# A minibinder against a Sulfolobaceae C2H2-type domain-containing protein

The target is a C2H2-type domain-containing protein from Sulfolobaceae, or possibly one domain of it.

Target sequence: MGSKMDSGISITAEKLVDITARVASKIKVEDREIEKAVGISSFNLAKKSVEKVAFWLTESRNSLLYCKLCGKGPFTKRGLYLHLIRLHRNEIKTMLEEELKNEIRAII

Starting binder: NLGLDVPGLIRYARRASPRAKRRFIRILERLLPRVAARYMRADREGDERMKDQYDDDIDNIRVVLDEILILQRQDAAADAANQ

Computed backbone of the complex, before any changes:
Amino acid sequence: MGSKMDSGISITAEKLVDITARVASKIKVEDREIEKAVGISSFNLAKKSVEKVAFWLTESRNSLLYCKLCGKGPFTKRGLYLHLIRLHRNEIKTMLEEELKNEIRAII
Amino acid sequence: NLGLDVPGLIRYARRASPRAKRRFIRILERLLPRVAARYMRADREGDERMKDQYDDDIDNIRVVLDEILILQRQDAAADAANQ
């Protein structure tokens, strides 16, 4: 039912928060890390959702990064990663939940 | 290299009044664009050593600024609970 799907989406989103923050911060993340987190059958869904959310989280200017959630910056890669995890964790999880739902709906 | 004492600056921020925290933020926020400009010059010139040094300086300033923001949120929550 809807609550069962929402529970699975919430668990999946939680597993992807750290990966998404790293991708947003231009820190290398290998596909294998995503696959290990969510499994082979969910890999394409998770990777697409991570990439879309990460793209929305940051803006790059002259090799420095800015947080689009609060407008603060400039950040280094490590600085933005820490900022996202410490100050925006719940916001990132919510964005991942919504993107996962959108990607599931797109499959029909 | 600015040589910031990050633990010492955070310790000061924890004990600082709300007004002192705002002043501290203002000082660090004025410093940050100057260091970022030096980073961008080092990046354009391919000077990886100086780029790495300014990267650390930016990171240290941001760590202190983000900690002060967290402390201000705690101050506001404490004030709301007491009012």

All structures and changes in binding described here are predicted, and none is measured.

## The contacts at target P74, H83, R86 and L87

Trial 1 puts L32S/E67Q/R73H into the starting binder, the first incumbent, and the variant ranks far worse. In the incumbent, L32 on helix 2 rests against target P74, while on helix 3 E67 forms a salt bridge with target R86 and R73 grazes target L87. The mutations remove a hydrophobic side chain and two charges together. The model cannot place the variant reliably, and which loss matters most is unknown.

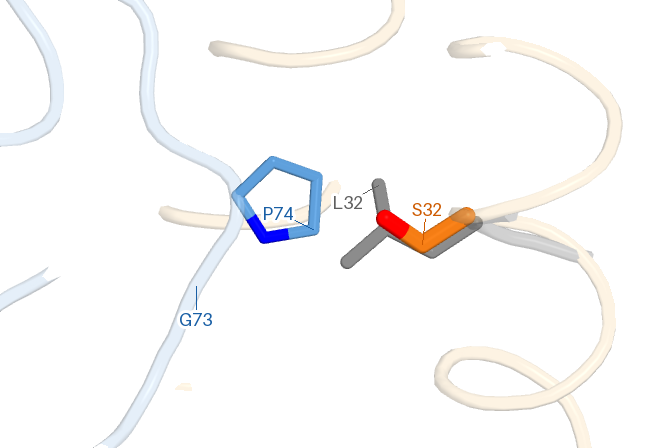
L32S near target G73 and P74, overlaid on the incumbent's pose, with the old side chain gray, the new one orange and target residues blue. These views use one predicted model apiece and draw its polar contacts as dashes; the description keeps to bonds found in a majority of the models.

In trial 2, D66G alone makes predicted affinity far lower. Binder D66, on helix 3, hydrogen-bonds to target H83 and lies against both that histidine and target L87. Glycine has no side chain for these contacts and may also loosen the helix. No dependable pose emerges.

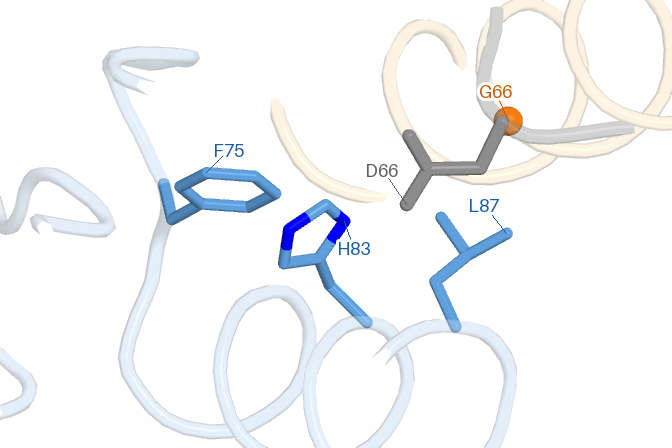
D66G on the incumbent's pose, with target F75, H83 and L87.

Trial 3, D55E/D66S/E67L, is much less likely to bind, by the model. It alters three helix 3 contacts: D55 with target T76, D66 with target H83 and L87, and E67 with target R86. Serine and leucine remove negative charge facing the target's helix, a plausible cost, though the docking is too uncertain to confirm it.

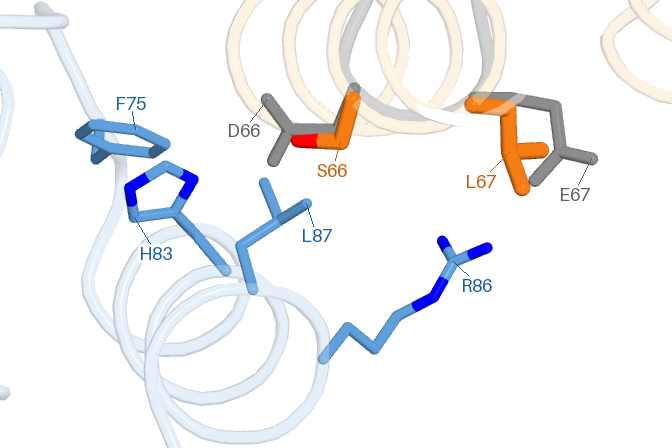
D66S/E67L on the incumbent's pose, with target F75, H83, R86 and L87.

With A36V/M40L/D66Y in trial 4, predicted affinity decreases sharply. On the incumbent's helix 2, A36 only brushes target L64 and P74, and M40 lies against target N62. A bulky tyrosine may fit poorly where the aspartate meets target H83, but there is no trustworthy pose, and the other mutations could contribute.

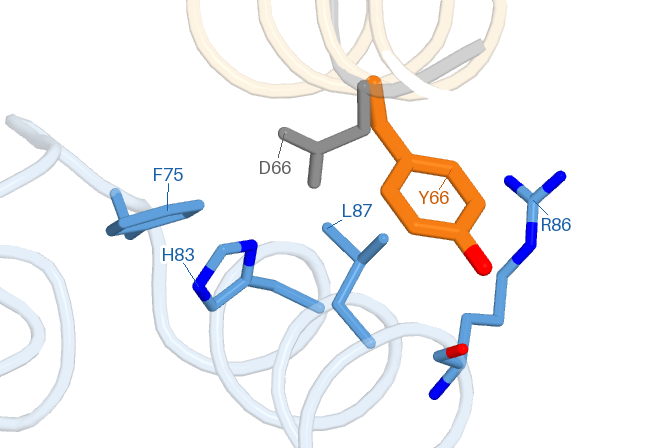
D66Y on the incumbent's pose, with target F75, H83, R86 and L87.

Trial 5 tests D66T by itself, and it ranks far worse. Threonine can form hydrogen bonds, yet the model finds no convincing complex. A short, neutral, branched side chain apparently cannot stand in for the carboxylate beside target H83.

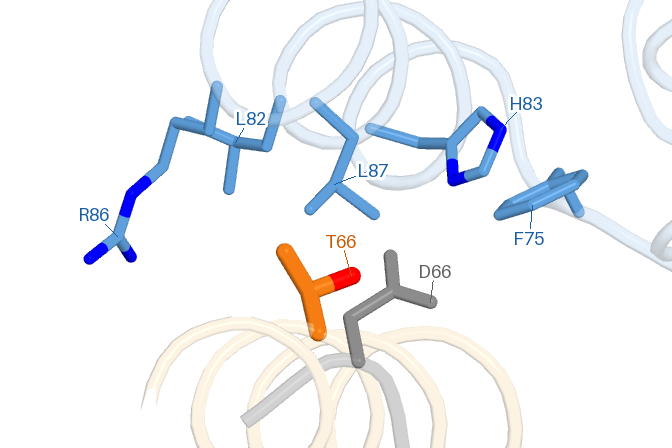
D66T with target F75, L82, H83, R86 and L87.

## The target loops around N62 and F75

M40S/R62M, trial 6, has much lower predicted affinity. In the incumbent, M40 meets target N62, and R62 on helix 3 lies against the ring of target F75. Serine shortens the first side chain, and methionine removes the flat, charged end of the second. The variant's placement is uncertain, and either change could be responsible.

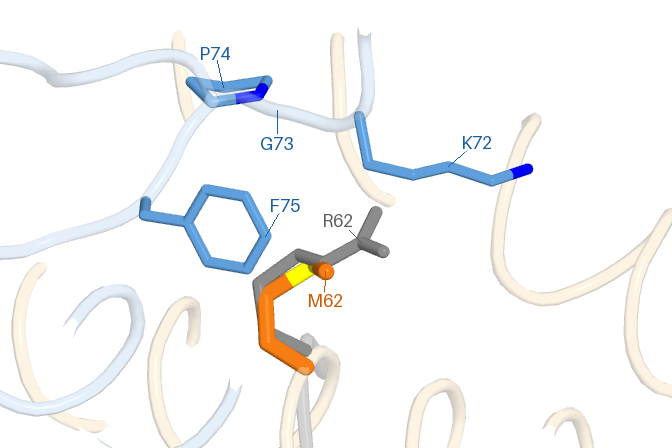
R62M with target K72, G73, P74 and F75.

Trial 7, A36L/R62M, also ranks far worse. Leucine adds bulk where binder A36 just reaches target L64 and P74, and again no reliable pose results. Suspicion falls on R62M, which this trial shares with the previous one, but it is never tested alone.

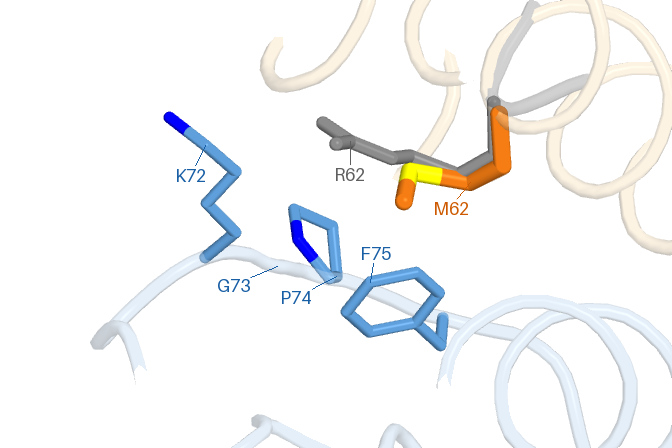
R62M on the incumbent's pose, with target K72, G73, P74 and F75.

Trial 8 makes M40Y/L69D, and predicted affinity stays about the same. Binder Y40 keeps the contact with target N62 and extends to target L64. On helix 3, D69 still touches target L87, as the leucine does, and adds a salt bridge to target K72. The added contacts bring no net gain, whether because both mutations are neutral or because they cancel. Neither is carried forward.

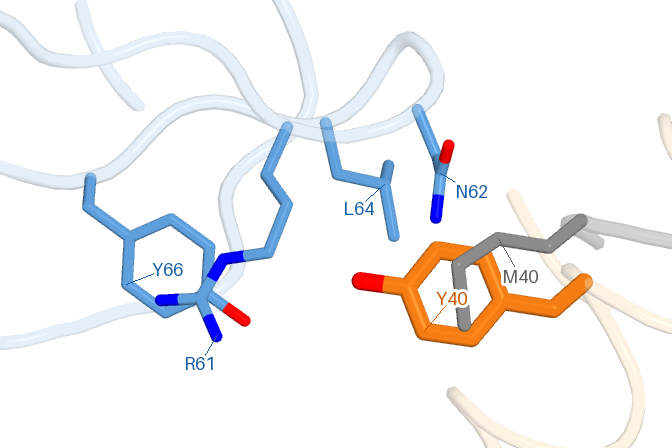
M40Y with target R61, N62, L64 and Y66.

In trial 9, L32K/M40W/D43S leaves the design far less likely to bind, by the model. These helix 2 mutations affect the packing of L32 on target P74, that of M40 on target N62, and the hydrogen bond from D43 to target S63. Charge at a hydrophobic contact, a large ring and a shortened hydrogen-bond partner could each hurt, and no credible pose helps to separate them.

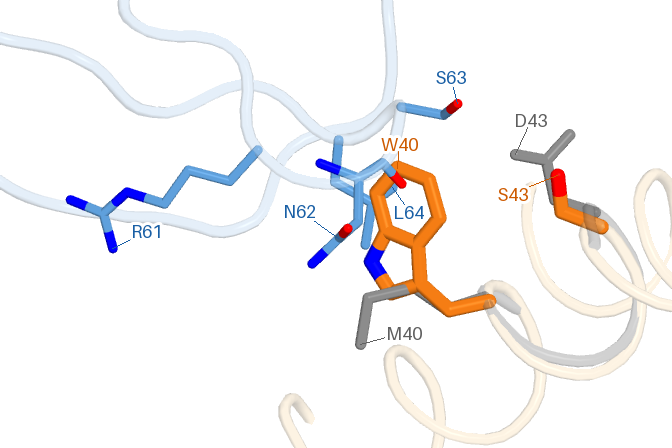
M40W/D43S on the incumbent's pose, with target R61, N62, S63 and L64.

Trial 10 is R62I alone, and predicted affinity decreases steeply. The binder no longer docks with any certainty. Isoleucine is short and branched and may be unable to cover target F75 as arginine does, which suggests that hydrophobicity is not enough here.

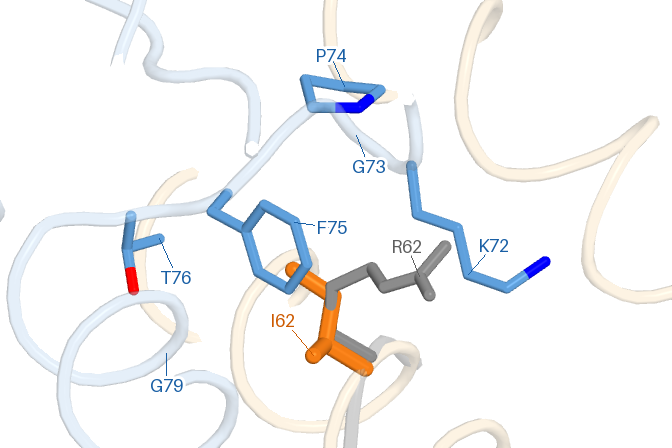
R62I on the incumbent's pose, with target K72, G73, P74, F75, T76 and G79.

Trial 11 is R62W alone, and predicted affinity increases greatly. Tryptophan keeps the contact with target F75, spreads across target K72 and G73, and hydrogen-bonds to the backbone of target P74. Like arginine, and unlike methionine or isoleucine, it has a flat group bearing a hydrogen-bond donor, and its broader ring probably suits this loop better. Although binder L69 loses its contact with target L87, the R62W variant becomes the incumbent.

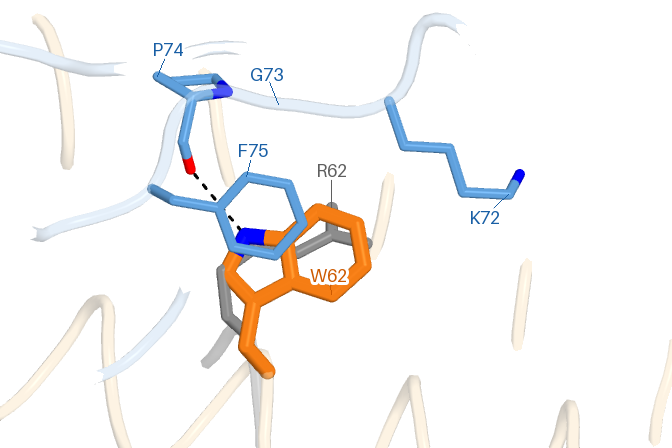
R62W with target K72, G73, P74 and F75.

## Target T76 and the adjoining helix

Trial 12 adds M40S/D55R/D59Q to the new incumbent and ranks worse. Binder S40 makes no lasting contact, giving up the methionine's hold on target N62, while R55 touches target T76 as the aspartate does. Binder D59 packs against and hydrogen-bonds to target T76 in this incumbent, whereas Q59 only leans on target R78. The losses at binder positions 40 and 59 are plausible causes, as is the charge reversal at 55.

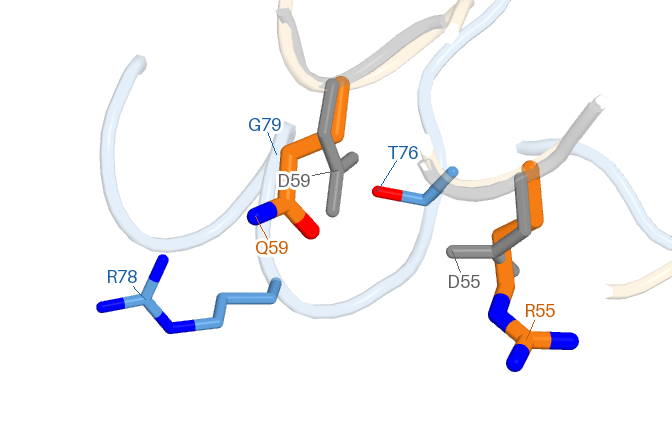
D55R/D59Q with target T76, R78 and G79.

D43N/D66A, in trial 13, is far less likely to bind, by the model. Both binder aspartates make hydrogen bonds in the incumbent, D43 to target S63 and D66 to target H83. With them replaced, even W62 does not secure a reliable pose. This fits the earlier sensitivity of binder position 66, though D43N may share the blame.

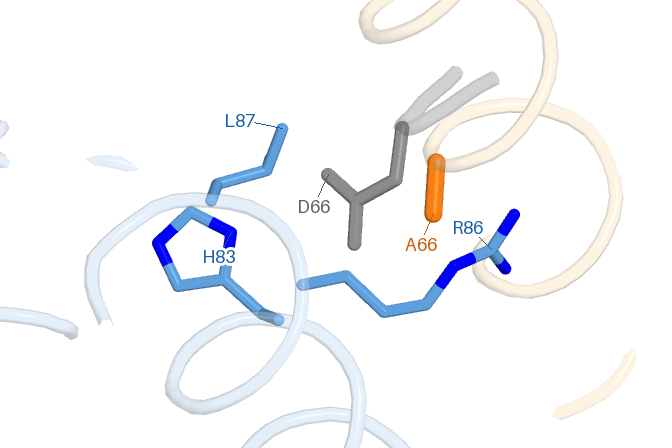
D66A with target H83, R86 and L87.

Trial 14 makes D66E, which ranks far worse. Glutamate keeps the charge, the hydrogen bond to target H83 and the packing on target H83 and L87, so the local contacts do not explain the drop. Elsewhere, binder E29 loses a salt bridge to target K72, and binder I70 comes away from target R86. The extra methylene may shift the binder enough to weaken these other contacts.

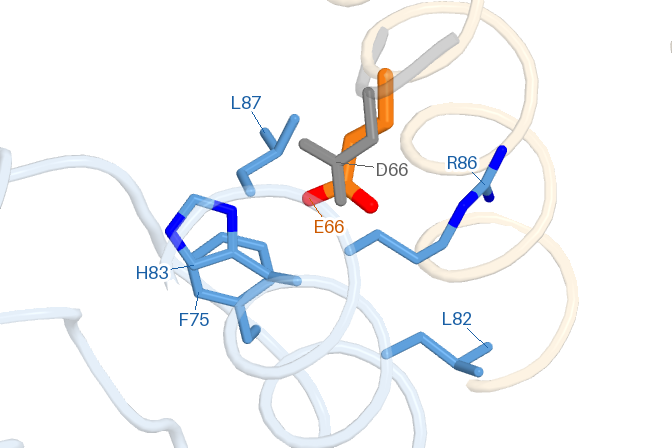
D66E with target F75, L82, H83, R86 and L87.

## The surfaces around target P74, L64 and R86

With I25Q/P33M in trial 15, predicted affinity is higher. Neither original helix 2 residue touches the target consistently. Now M33 packs against target P74, and Q25 just reaches target K72. The added hydrophobic contact may help, as may removing a proline from a helix, but neither mutation is tested separately. Both join R62W in the incumbent.

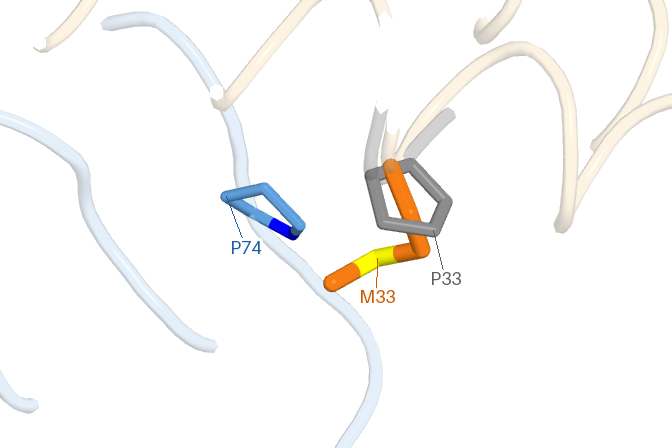
P33M with target P74.

Trial 16, A36I, ranks worse. Isoleucine turns the alanine's glancing contact with target L64 and P74 into full packing. However, binder E29 loses its salt bridge to target K72, L32 leaves target P74, and M40 leaves target N62. The larger side chain seems to act as a wedge that holds the rest of helix 2 away.

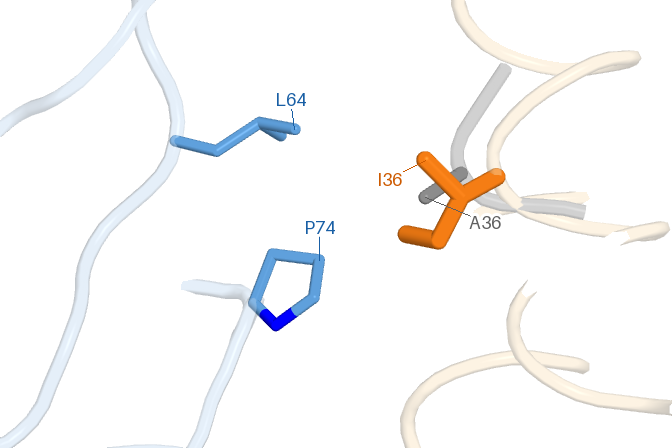
A36I with target L64 and P74.

Trial 17 combines M40Q/D55G/V63D, and predicted affinity increases. Binder Q40 retains the packing on target N62, hydrogen-bonds to its backbone and also reaches target L64. Binder G55 keeps only a trace of the contact with target T76. On helix 3, where V63 offers a backbone hydrogen bond to target R86, D63 forms a salt bridge.

The neighbouring contacts rearrange too. Target R86 gains packing and a salt bridge with binder D66 while parting from binder E67 and I70, and binder R73 pairs with target E91. The gain cannot be assigned to one mutation, and all three are kept.

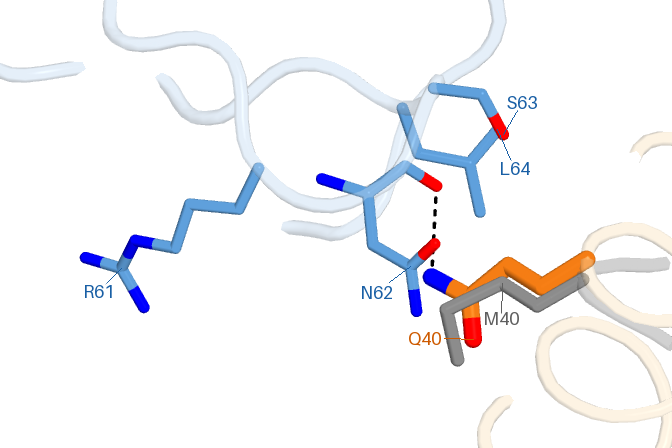
M40Q with target R61, N62, S63 and L64.

## The interface as a whole

The best design overall carries I25Q/P33M/M40Q/D55G/R62W/V63D. It ranks far better than the starting binder, and its interface is predicted with confidence.

Final binder: NLGLDVPGLIRYARRASPRAKRRFQRILERLLMRVAARYQRADREGDERMKDQYGDDIDNIWDVLDEILILQRQDAAADAANQ

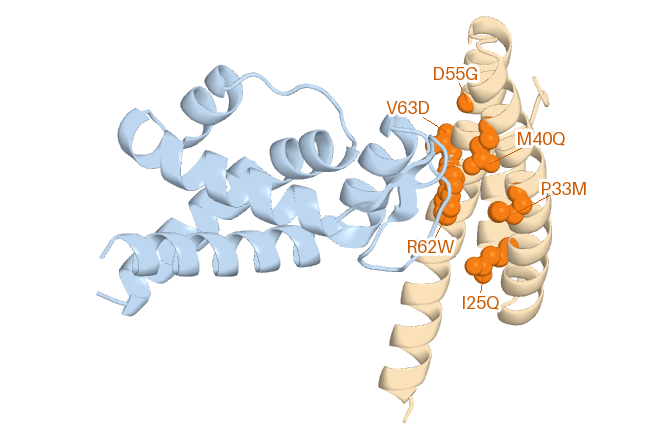
The final complex, with the target pale blue, the binder pale orange and side chains that differ from the start as orange spheres.

The predictions favor two anchors on binder helix 3. At position 62 they favor tryptophan, whose flat ring covers the target loop from K72 to F75 and donates a hydrogen bond to its backbone. At position 66 they favor aspartate against target H83 and L87, and every variant that replaces it ranks far worse, even with glutamate.

Around these anchors, the best design matches the target's charges: binder E29 pairs with target K72, D59 with target R78, D63 and D66 with target R86, and R73 with target E91. Hydrophobic packing comes from binder L32 on target P74, Y39 and I58 on target L64, and L69 and I70 on target L87. Binder Q40 and D43 supply hydrogen bonds to the target loop at N62 and S63. These supporting roles rest on modelled contacts and combined mutations, so they are less certain, as is the preference for methionine over proline at binder position 33.

The predictions argue against isoleucine at binder position 62, added bulk at 36, and changes to the length or charge of D66. They favor a new contact when the rest of the interface can accommodate it.